The target is a four-helix bundle protein from Lachnospiraceae. The site is a mostly helical surface that mixes charged and polar side chains with nonpolar proline and methionines.

Target sequence: MVYPEGKRTEVKGAEPMNQELEMQAMDFAIHVAELVKYLREEGGNFPLCDRLLTAATGLGCDCRAWSREGSGRVLGRALLLTEEIDYVLEIALRAGYLNDKQSRPIREDCKRLRRQLETCAREIRE

The binder is a nanobody, which starts as: DVQLQESGGGLVQAGGSLRLSCAASGSTDSIYSMGWWRQAPGKEREFVARINRHGYITLADSVKGRFTISIDSAENTLALQMNRLKPEDTAVYYCFAYKEERYWGQGTQVTVSS

Computed backbone of the complex, before any changes:
């Protein structure tokens, strides 16, 4: 068997938490895709849509890699991607492509993901 | 301060159906996602299904097309409809909720006999 057998009865807390981060990142990427659809079709064709979507999918891929492999290298990139997403969303808001009501839920989700990633990064630092 | 109670488990023949429920109580107003995990004897606990507060659903590949997850609009009850059950679906099913911390229910036994 591959795993430490004795820890499998305790893994339920840690393993579900890593998979929860991956799932939240997938949820977030879907939410960004829906927002990008709006921005392209009804919201004035915001010129940074491709960048926003690329960053959100990259974040999702990094969270998946972290969840499955436990490599700390991807956490740093994931954190930078949450900052890039925040920045692009702020541009969309301040340039008038989104209003506060439209942007607040997705920004809150991004902040929640960043906090979880910071916790993961802190835990793997000694 | 979120408490989860599963119900609806039992014994069913292969090909049959069961519906699991999970009642959430306590500080439930900020729950982000809820879902189901299962653990068969001698195996690791494995993911089954999840729904978040925005309605995004994730299903494990092994249950796609057979299981449906839903949440009551009152947001206090999660359901898992399990159709075309197989013996390999036999497990203890745990309700899971994420708020800022993770919460687990006590589990409900599902046994699928051939």
């Amino acid at each position: 068997m591959v795993y430490p057998e004795g820890k499998r009865t305790e893994v339920k807390g840690a393993e579900p938490m890593n998979q929860e981060l991956e799932m939240q990142a997938m949820d977030f990427a879907i939410h960004v895709a829906e927002l990008v659809k709006y921005l392209r079709e009804e919201g004035g064709n915001f010129p940074l849509c491709d960048r926003l979507l690329t960053a959100a999918t990259g974040l999702g891929c990094d969270c998946r890699a972290w969840s499955r492999e436990g490599s700390g290298r991807v956490l740093g990139r994931a954190l930078l991607l949450t900052e890039e997403i925040d920045y692009v969303l702020e541009i969309a808001l301040r340039a008038g492509y989104l209003n506060d009501k439209q942007s607040r839920p997705i920004r809150e989700d991004c902040k929640r993901l960043r906090r979880q990633l910071e916790t993961c990064a802190r835990e793997i630092r000694e | 301060d979120v408490q989860l109670q599963e119900s609806g488990g039992g014994l069913v023949q292969a090909g049959g159906s069961l519906r699991l429920s999970c009642a959430a109580s306590g500080s439930t107003d900020s729950i982000y996602s809820m879902g189901w995990w299962r653990q068969a004897p001698g195996k690791e606990r494995e993911f089954v299904a999840r729904i978040n507060r925005h309605g995004y659903i994730t299903l494990a590949d092994s249950v796609k097309g057979r299981f449906t997850i839903s949440i009551d609009s009152a947001e206090n009850t999660l359901a898992l409809q399990m159709n075309r059950l197989k013996p390999e679906d036999t497990a203890v099913y745990y309700c899971f909720a994420y708020k800022e911390e993770r919460y687990w229910g006590q589990g409900t036994q599902v046994t699928v006999s051939s």

Numbering runs sequentially along each chain and follows no antibody scheme. All structures and outcomes here come from computation, not experiment. Each variant is built on the incumbent, the best design so far, and its mutations carry forward only if it takes that place.

## Y32M and S33T

Would you expect Y32M and S33T in CDR1 to loosen the binder's hold? Yes, the predicted hold loosens greatly. In the incumbent, Y32 rests against target Q24 and R112, while S33 hydrogen-bonds to target E20. The variant has no reliable pose, so whether the lost ring or the added methyl matters remains open.

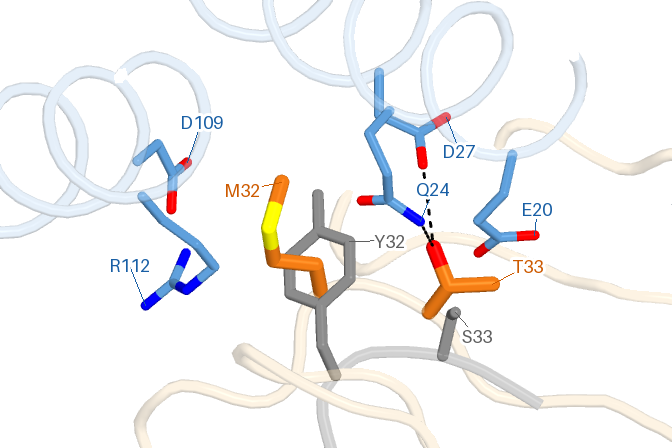
Y32M and S33T near target E20, Q24 and R112, with old side chains gray, new ones orange and target residues blue. Each close-up shows one of several predicted models, with close polar atoms joined by dashes; some don't hold up in repeat predictions, and the text doesn't count them.

## Y32F and R50Q

What do Y32F in CDR1 and R50Q in CDR2 do to the interaction? They loosen it sharply in the model, leaving no convincing placement. Binder R50 forms salt bridges with target E20 and D27, which neutral glutamine cannot replace. That seems costlier than losing Y32's hydroxyl, though the pair cannot settle it.

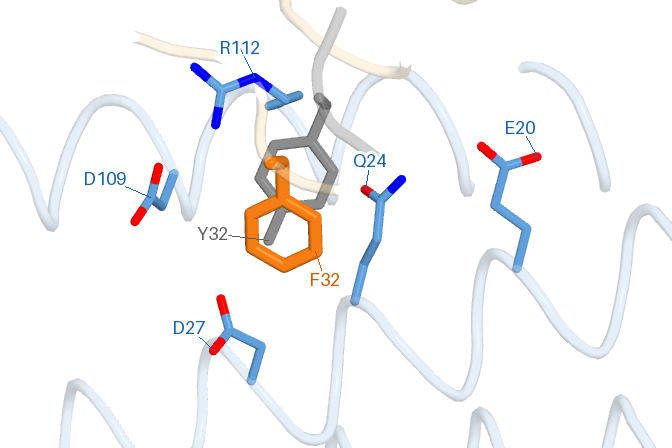
Y32F beside target Q24, D27 and R112.

## R50S and Y56L

Is binding preserved, improved or reduced following R50S and Y56L in CDR2? Predicted binding is greatly reduced, and the pose is uncertain. Serine lacks R50's reach and charge. Leucine replaces a tyrosine that lies along target D27, I30, H31 and E34 and hydrogen-bonds to E34. Either loss could contribute.

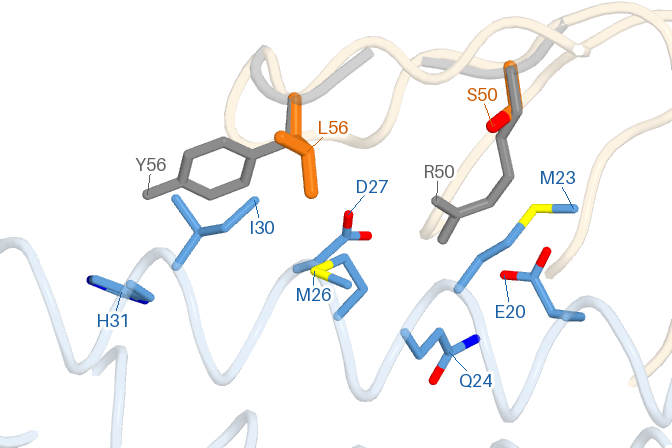
R50S and Y56L laid onto the earlier pose, near target E20, D27 and I30.

## R102F

Would R102F in CDR3 strengthen the binder's grip? Yes, the predicted grip strengthens, and this variant becomes the incumbent. Arginine touches only target M17, whereas phenylalanine reaches P16, M17 and E20. A hydrophobic side chain probably makes a better cover for this proline and methionine patch.

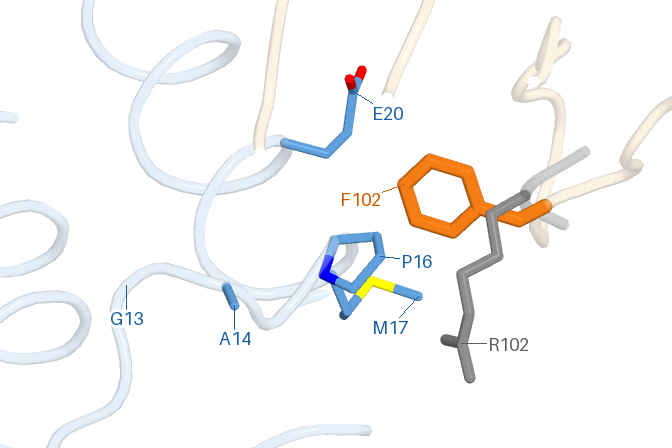
R102F with target P16, M17 and E20.

## S33A and N52G

Would you expect S33A in CDR1 and N52G in CDR2 to destabilise the complex? Yes, the modelled complex is less stable. Hydrogen bonds disappear between binder S33 and target E20, and between binder N52 and target D27. A new salt bridge from binder R45 to target E15 apparently cannot make up for them.

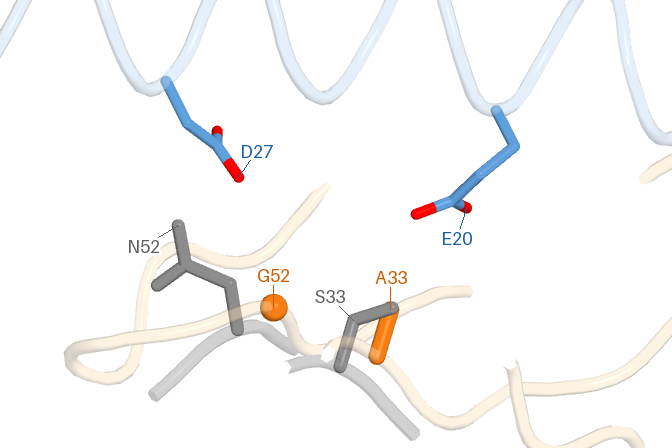
S33A and N52G with target E20 and D27.

## R53K and Y98F

Would one anticipate weaker binding with R53K in CDR2 and Y98F in CDR3? No, better binding is predicted, and both mutations are kept. Binder K53, like the arginine, sits near the similarly charged target R112. Binder F98 still nestles against target M17, E20 and Q116 but gives up the hydrogen bond to Q116. That bond seems dispensable, although these contacts do not explain the gain.

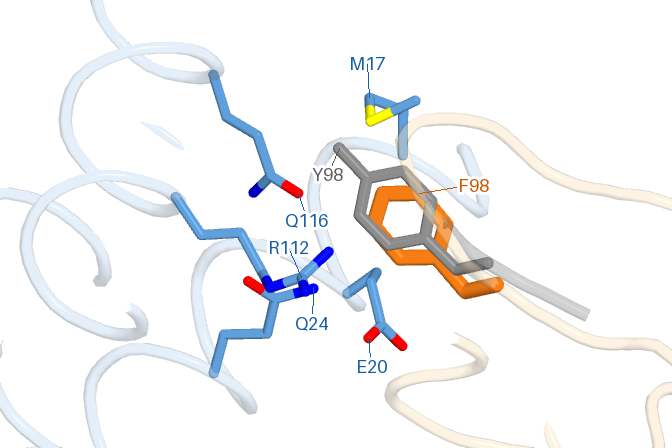
Y98F among target M17, E20 and Q116.

## S30R and S33G

Would you expect S30R and S33G in CDR1 to loosen the hold? Yes, the computed hold is far looser, with no dependable pose. Binder S30 only grazes target R112, and an arginine there might be repelled. Glycine removes the hydroxyl that bonds to target E20 and may also make the loop floppier.

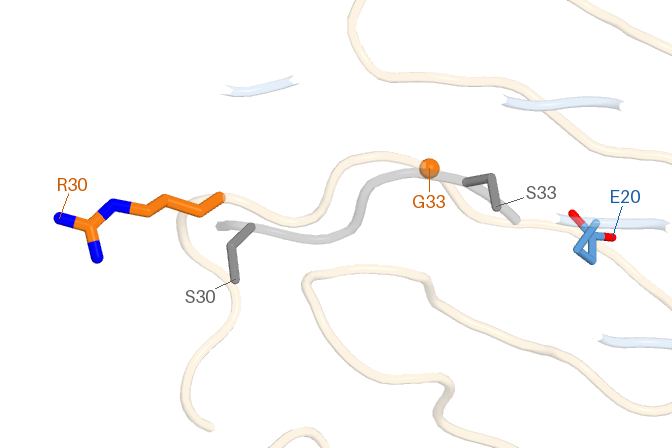
S30R and S33G with target E20.

## N52Y and F98L

What happens to the interaction with N52Y in CDR2 and F98L in CDR3? It is predicted to loosen severely, and no clear binding arrangement emerges. Tyrosine may be too bulky where N52 bonds to target D27, while leucine may fit less well than a flat ring against target M17, E20 and Q116.

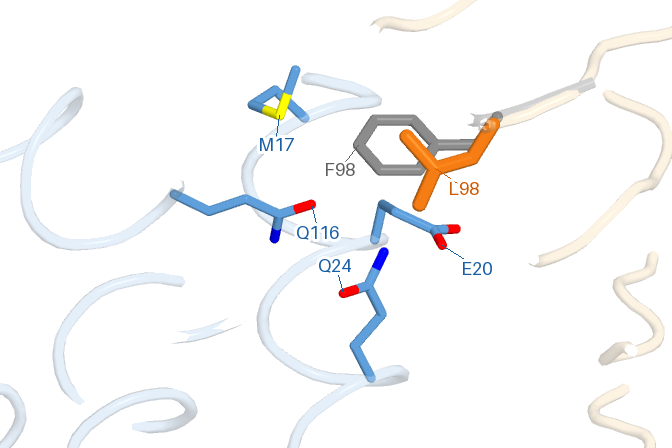
F98L laid onto the earlier pose, beside target M17, E20 and Q116.

## S33K and F98D

Do S33K in CDR1 and F98D in CDR3 preserve, improve or reduce binding? They reduce predicted binding drastically, and the binder cannot be placed with confidence. Lysine's charge suits target E20, but its length may not suit a serine's space. Aspartate would swap the ring's packing for a negative charge beside that same glutamate.

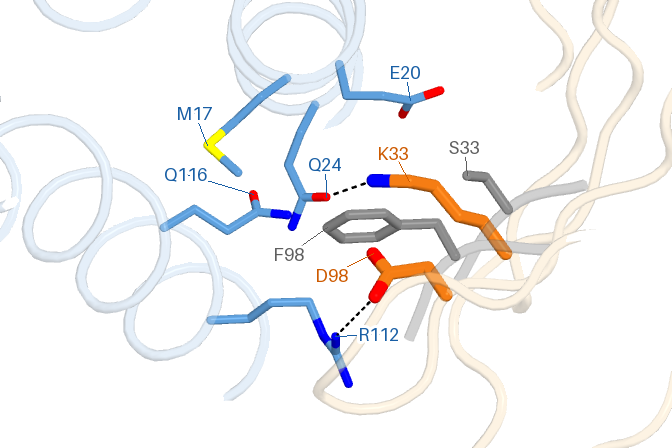
S33K and F98D near target M17, E20 and Q116.

## T58N and F96Y

Would T58N in CDR2 and F96Y in CDR3 strengthen the grip? Yes, the modelled grip is stronger, making this the incumbent. Binder position 58 still leans on target M23, and position 96 still only brushes target E20. Elsewhere, binder Y32 gains a hydrogen bond to target D27, so the benefit may be indirect and cannot be assigned to either mutation.

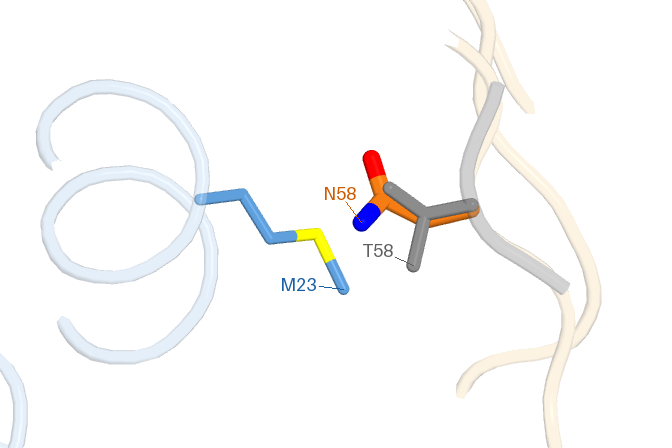
T58N beside target M23.

## Y32F and N58Y

Would you expect Y32F in CDR1 and N58Y in CDR2 to destabilise the complex? Yes, lower stability is predicted. Binder Y58 adds packing against target M26 and D27 and hydrogen bonds to M23 and D27, but binder F32 cannot keep tyrosine's bond to D27. The binder also loses R50's packing against target E20 and a salt bridge from K53 to target D109. The losses appear to outweigh the additions.

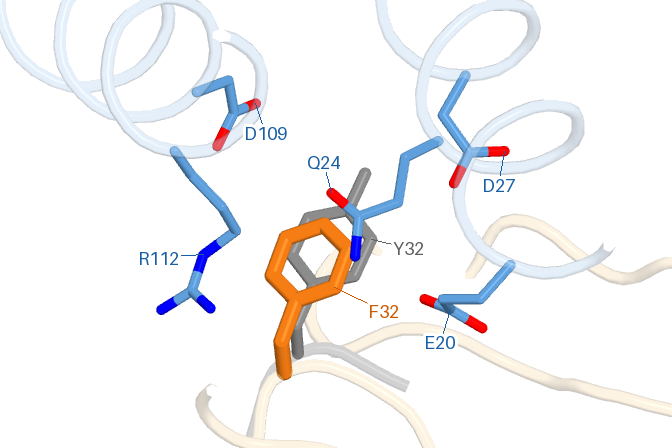
Y32F with target Q24, D27 and R112.

## Y56F and F98R

Would one anticipate the variant with Y56F in CDR2 and F98R in CDR3 to bind less well than the incumbent? Yes, much weaker binding is expected, with no trustworthy pose. Y56F removes the hydroxyl that bonds to target E34. F98R puts a flexible, charged chain where a ring meets target M17, plausibly spoiling the fit.

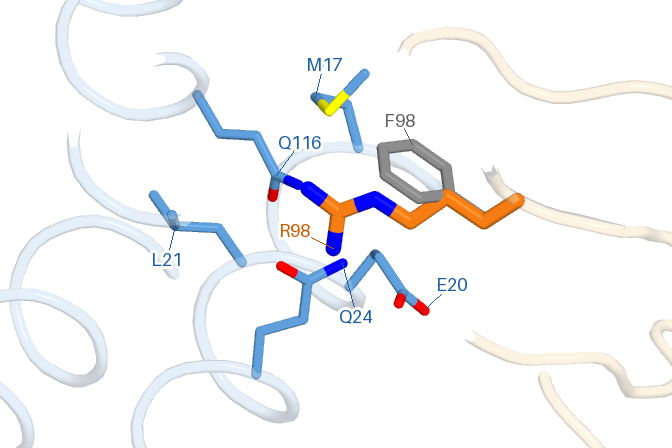
F98R laid onto the earlier pose, among target M17, E20 and Q116.

## Y56L and F102M

Would you expect Y56L in CDR2 and F102M in CDR3 to loosen the hold? No, the predicted hold tightens, and both mutations join the incumbent. Binder M102 keeps the contacts with target P16, M17 and E20, while L56 retains target D27 but lets go of I30 and E34.

The pose also shifts. Binder Y96 now hydrogen-bonds to target E20 and binder F98 reaches target Q24, as polar links to target D109 and R112 are lost. This reseating may explain the gain. It also suggests that R50S was the larger problem in its earlier pairing with Y56L.

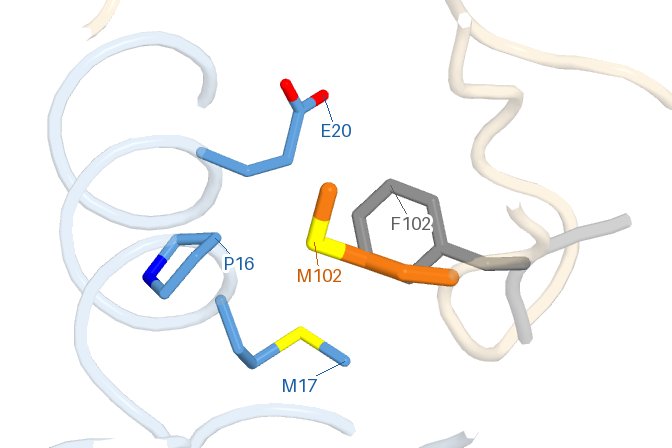
F102M against target P16, M17 and E20.

## N52H

What does N52H in CDR2 do to the interaction? It loosens the computed interaction greatly. Asparagine's hydrogen bond to target D27 vanishes, histidine finds no lasting partner, and the pose moves. The ring is probably a poor fit here, and new contacts, including a salt bridge from binder E100 to target R115, do not compensate.

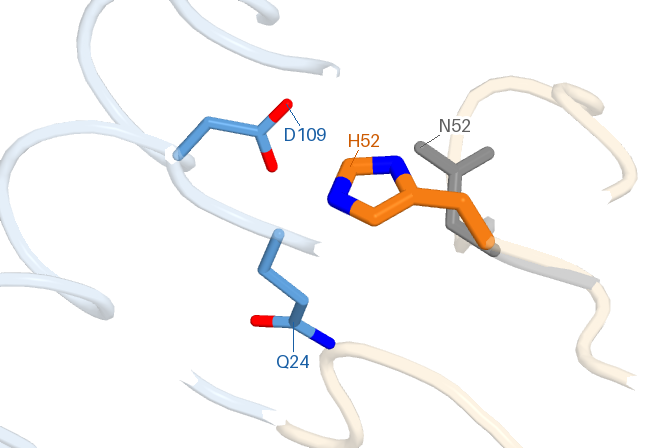
N52H with the old binder laid onto the new pose, showing target Q24 and D109.

## R50H

Is binding preserved, improved or reduced following R50H in CDR2? It is heavily reduced in the prediction. Histidine still touches target M23 but loses the salt bridges to target E20 and D27, likely because it is shorter and mostly neutral. Contacts gained with target H31 and R115 do not rescue it.

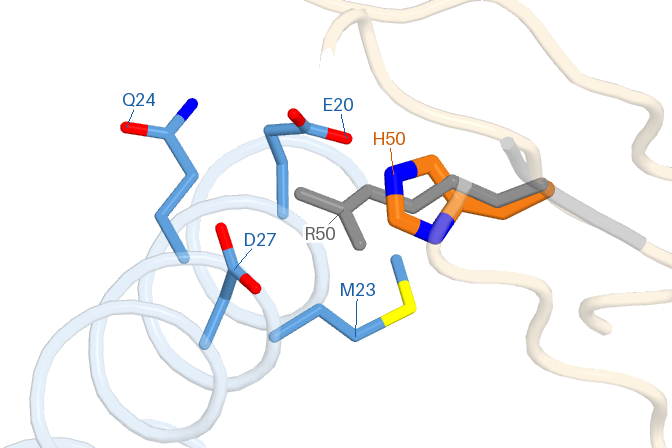
R50H with target E20, M23 and D27.

## L56N

Would L56N in CDR2 strengthen the grip? No, predicted binding stays roughly where it was, and the incumbent remains. Leucine rests against target D27, whereas asparagine hardly reaches it, suggesting that this contact contributes little. Binder R45 also gains a hydrogen bond to the backbone of target A14, which might offset a small loss.

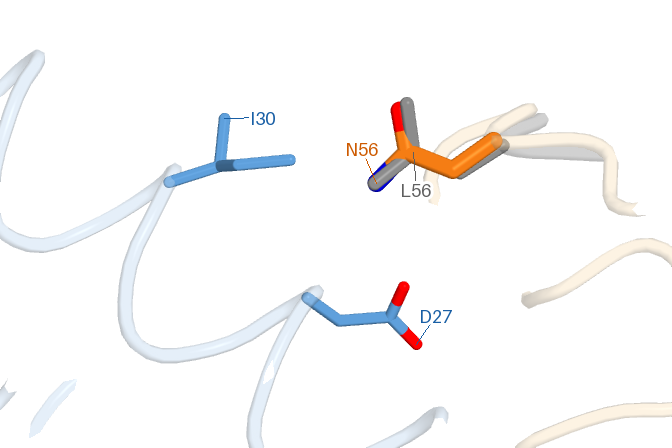
L56N beside target D27 and I30.

## What the target asks of a binder

The best design carries R53K, Y56L, T58N, F96Y, Y98F and R102M, and is predicted to bind far better than the start.

Its sequence is: DVQLQESGGGLVQAGGSLRLSCAASGSTDSIYSMGWWRQAPGKEREFVARINKHGLINLADSVKGRFTISIDSAENTLALQMNRLKPEDTAVYYCYAFKEEMYWGQGTQVTVSS

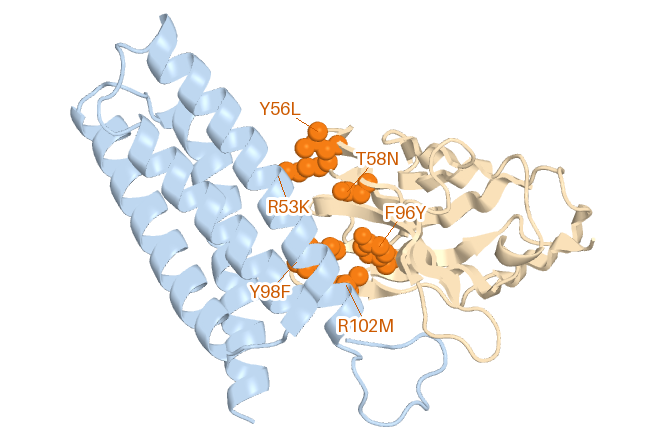
The whole final complex, with the target pale blue, the binder pale orange and side chains that differ from the start as orange spheres.

The predictions favor well-fitted partners for target E20 and D27. Binder R50 bridges both acids and the compact N52 hydrogen-bonds to D27, and single mutations support the importance of each. Hydroxyls on binder Y32, S33 and Y96 complete this network, though their evidence comes only from paired mutations.

They also favor nonpolar cover for target P16 and M17: phenylalanine or methionine at binder position 102, and apparently an aromatic ring at 98. The binder's framework residues W37, F47 and W104 extend the packing over target P16 and M23 but remain untested. Binder position 56 is more forgiving, accepting leucine or asparagine.

The modelled results argue against shortening or neutralising binder R50 and enlarging N52. More tentatively, they discourage replacing S33 or putting a charge at 98. Extra contacts elsewhere do not repay the loss of bonds to target E20 and D27 in these predictions.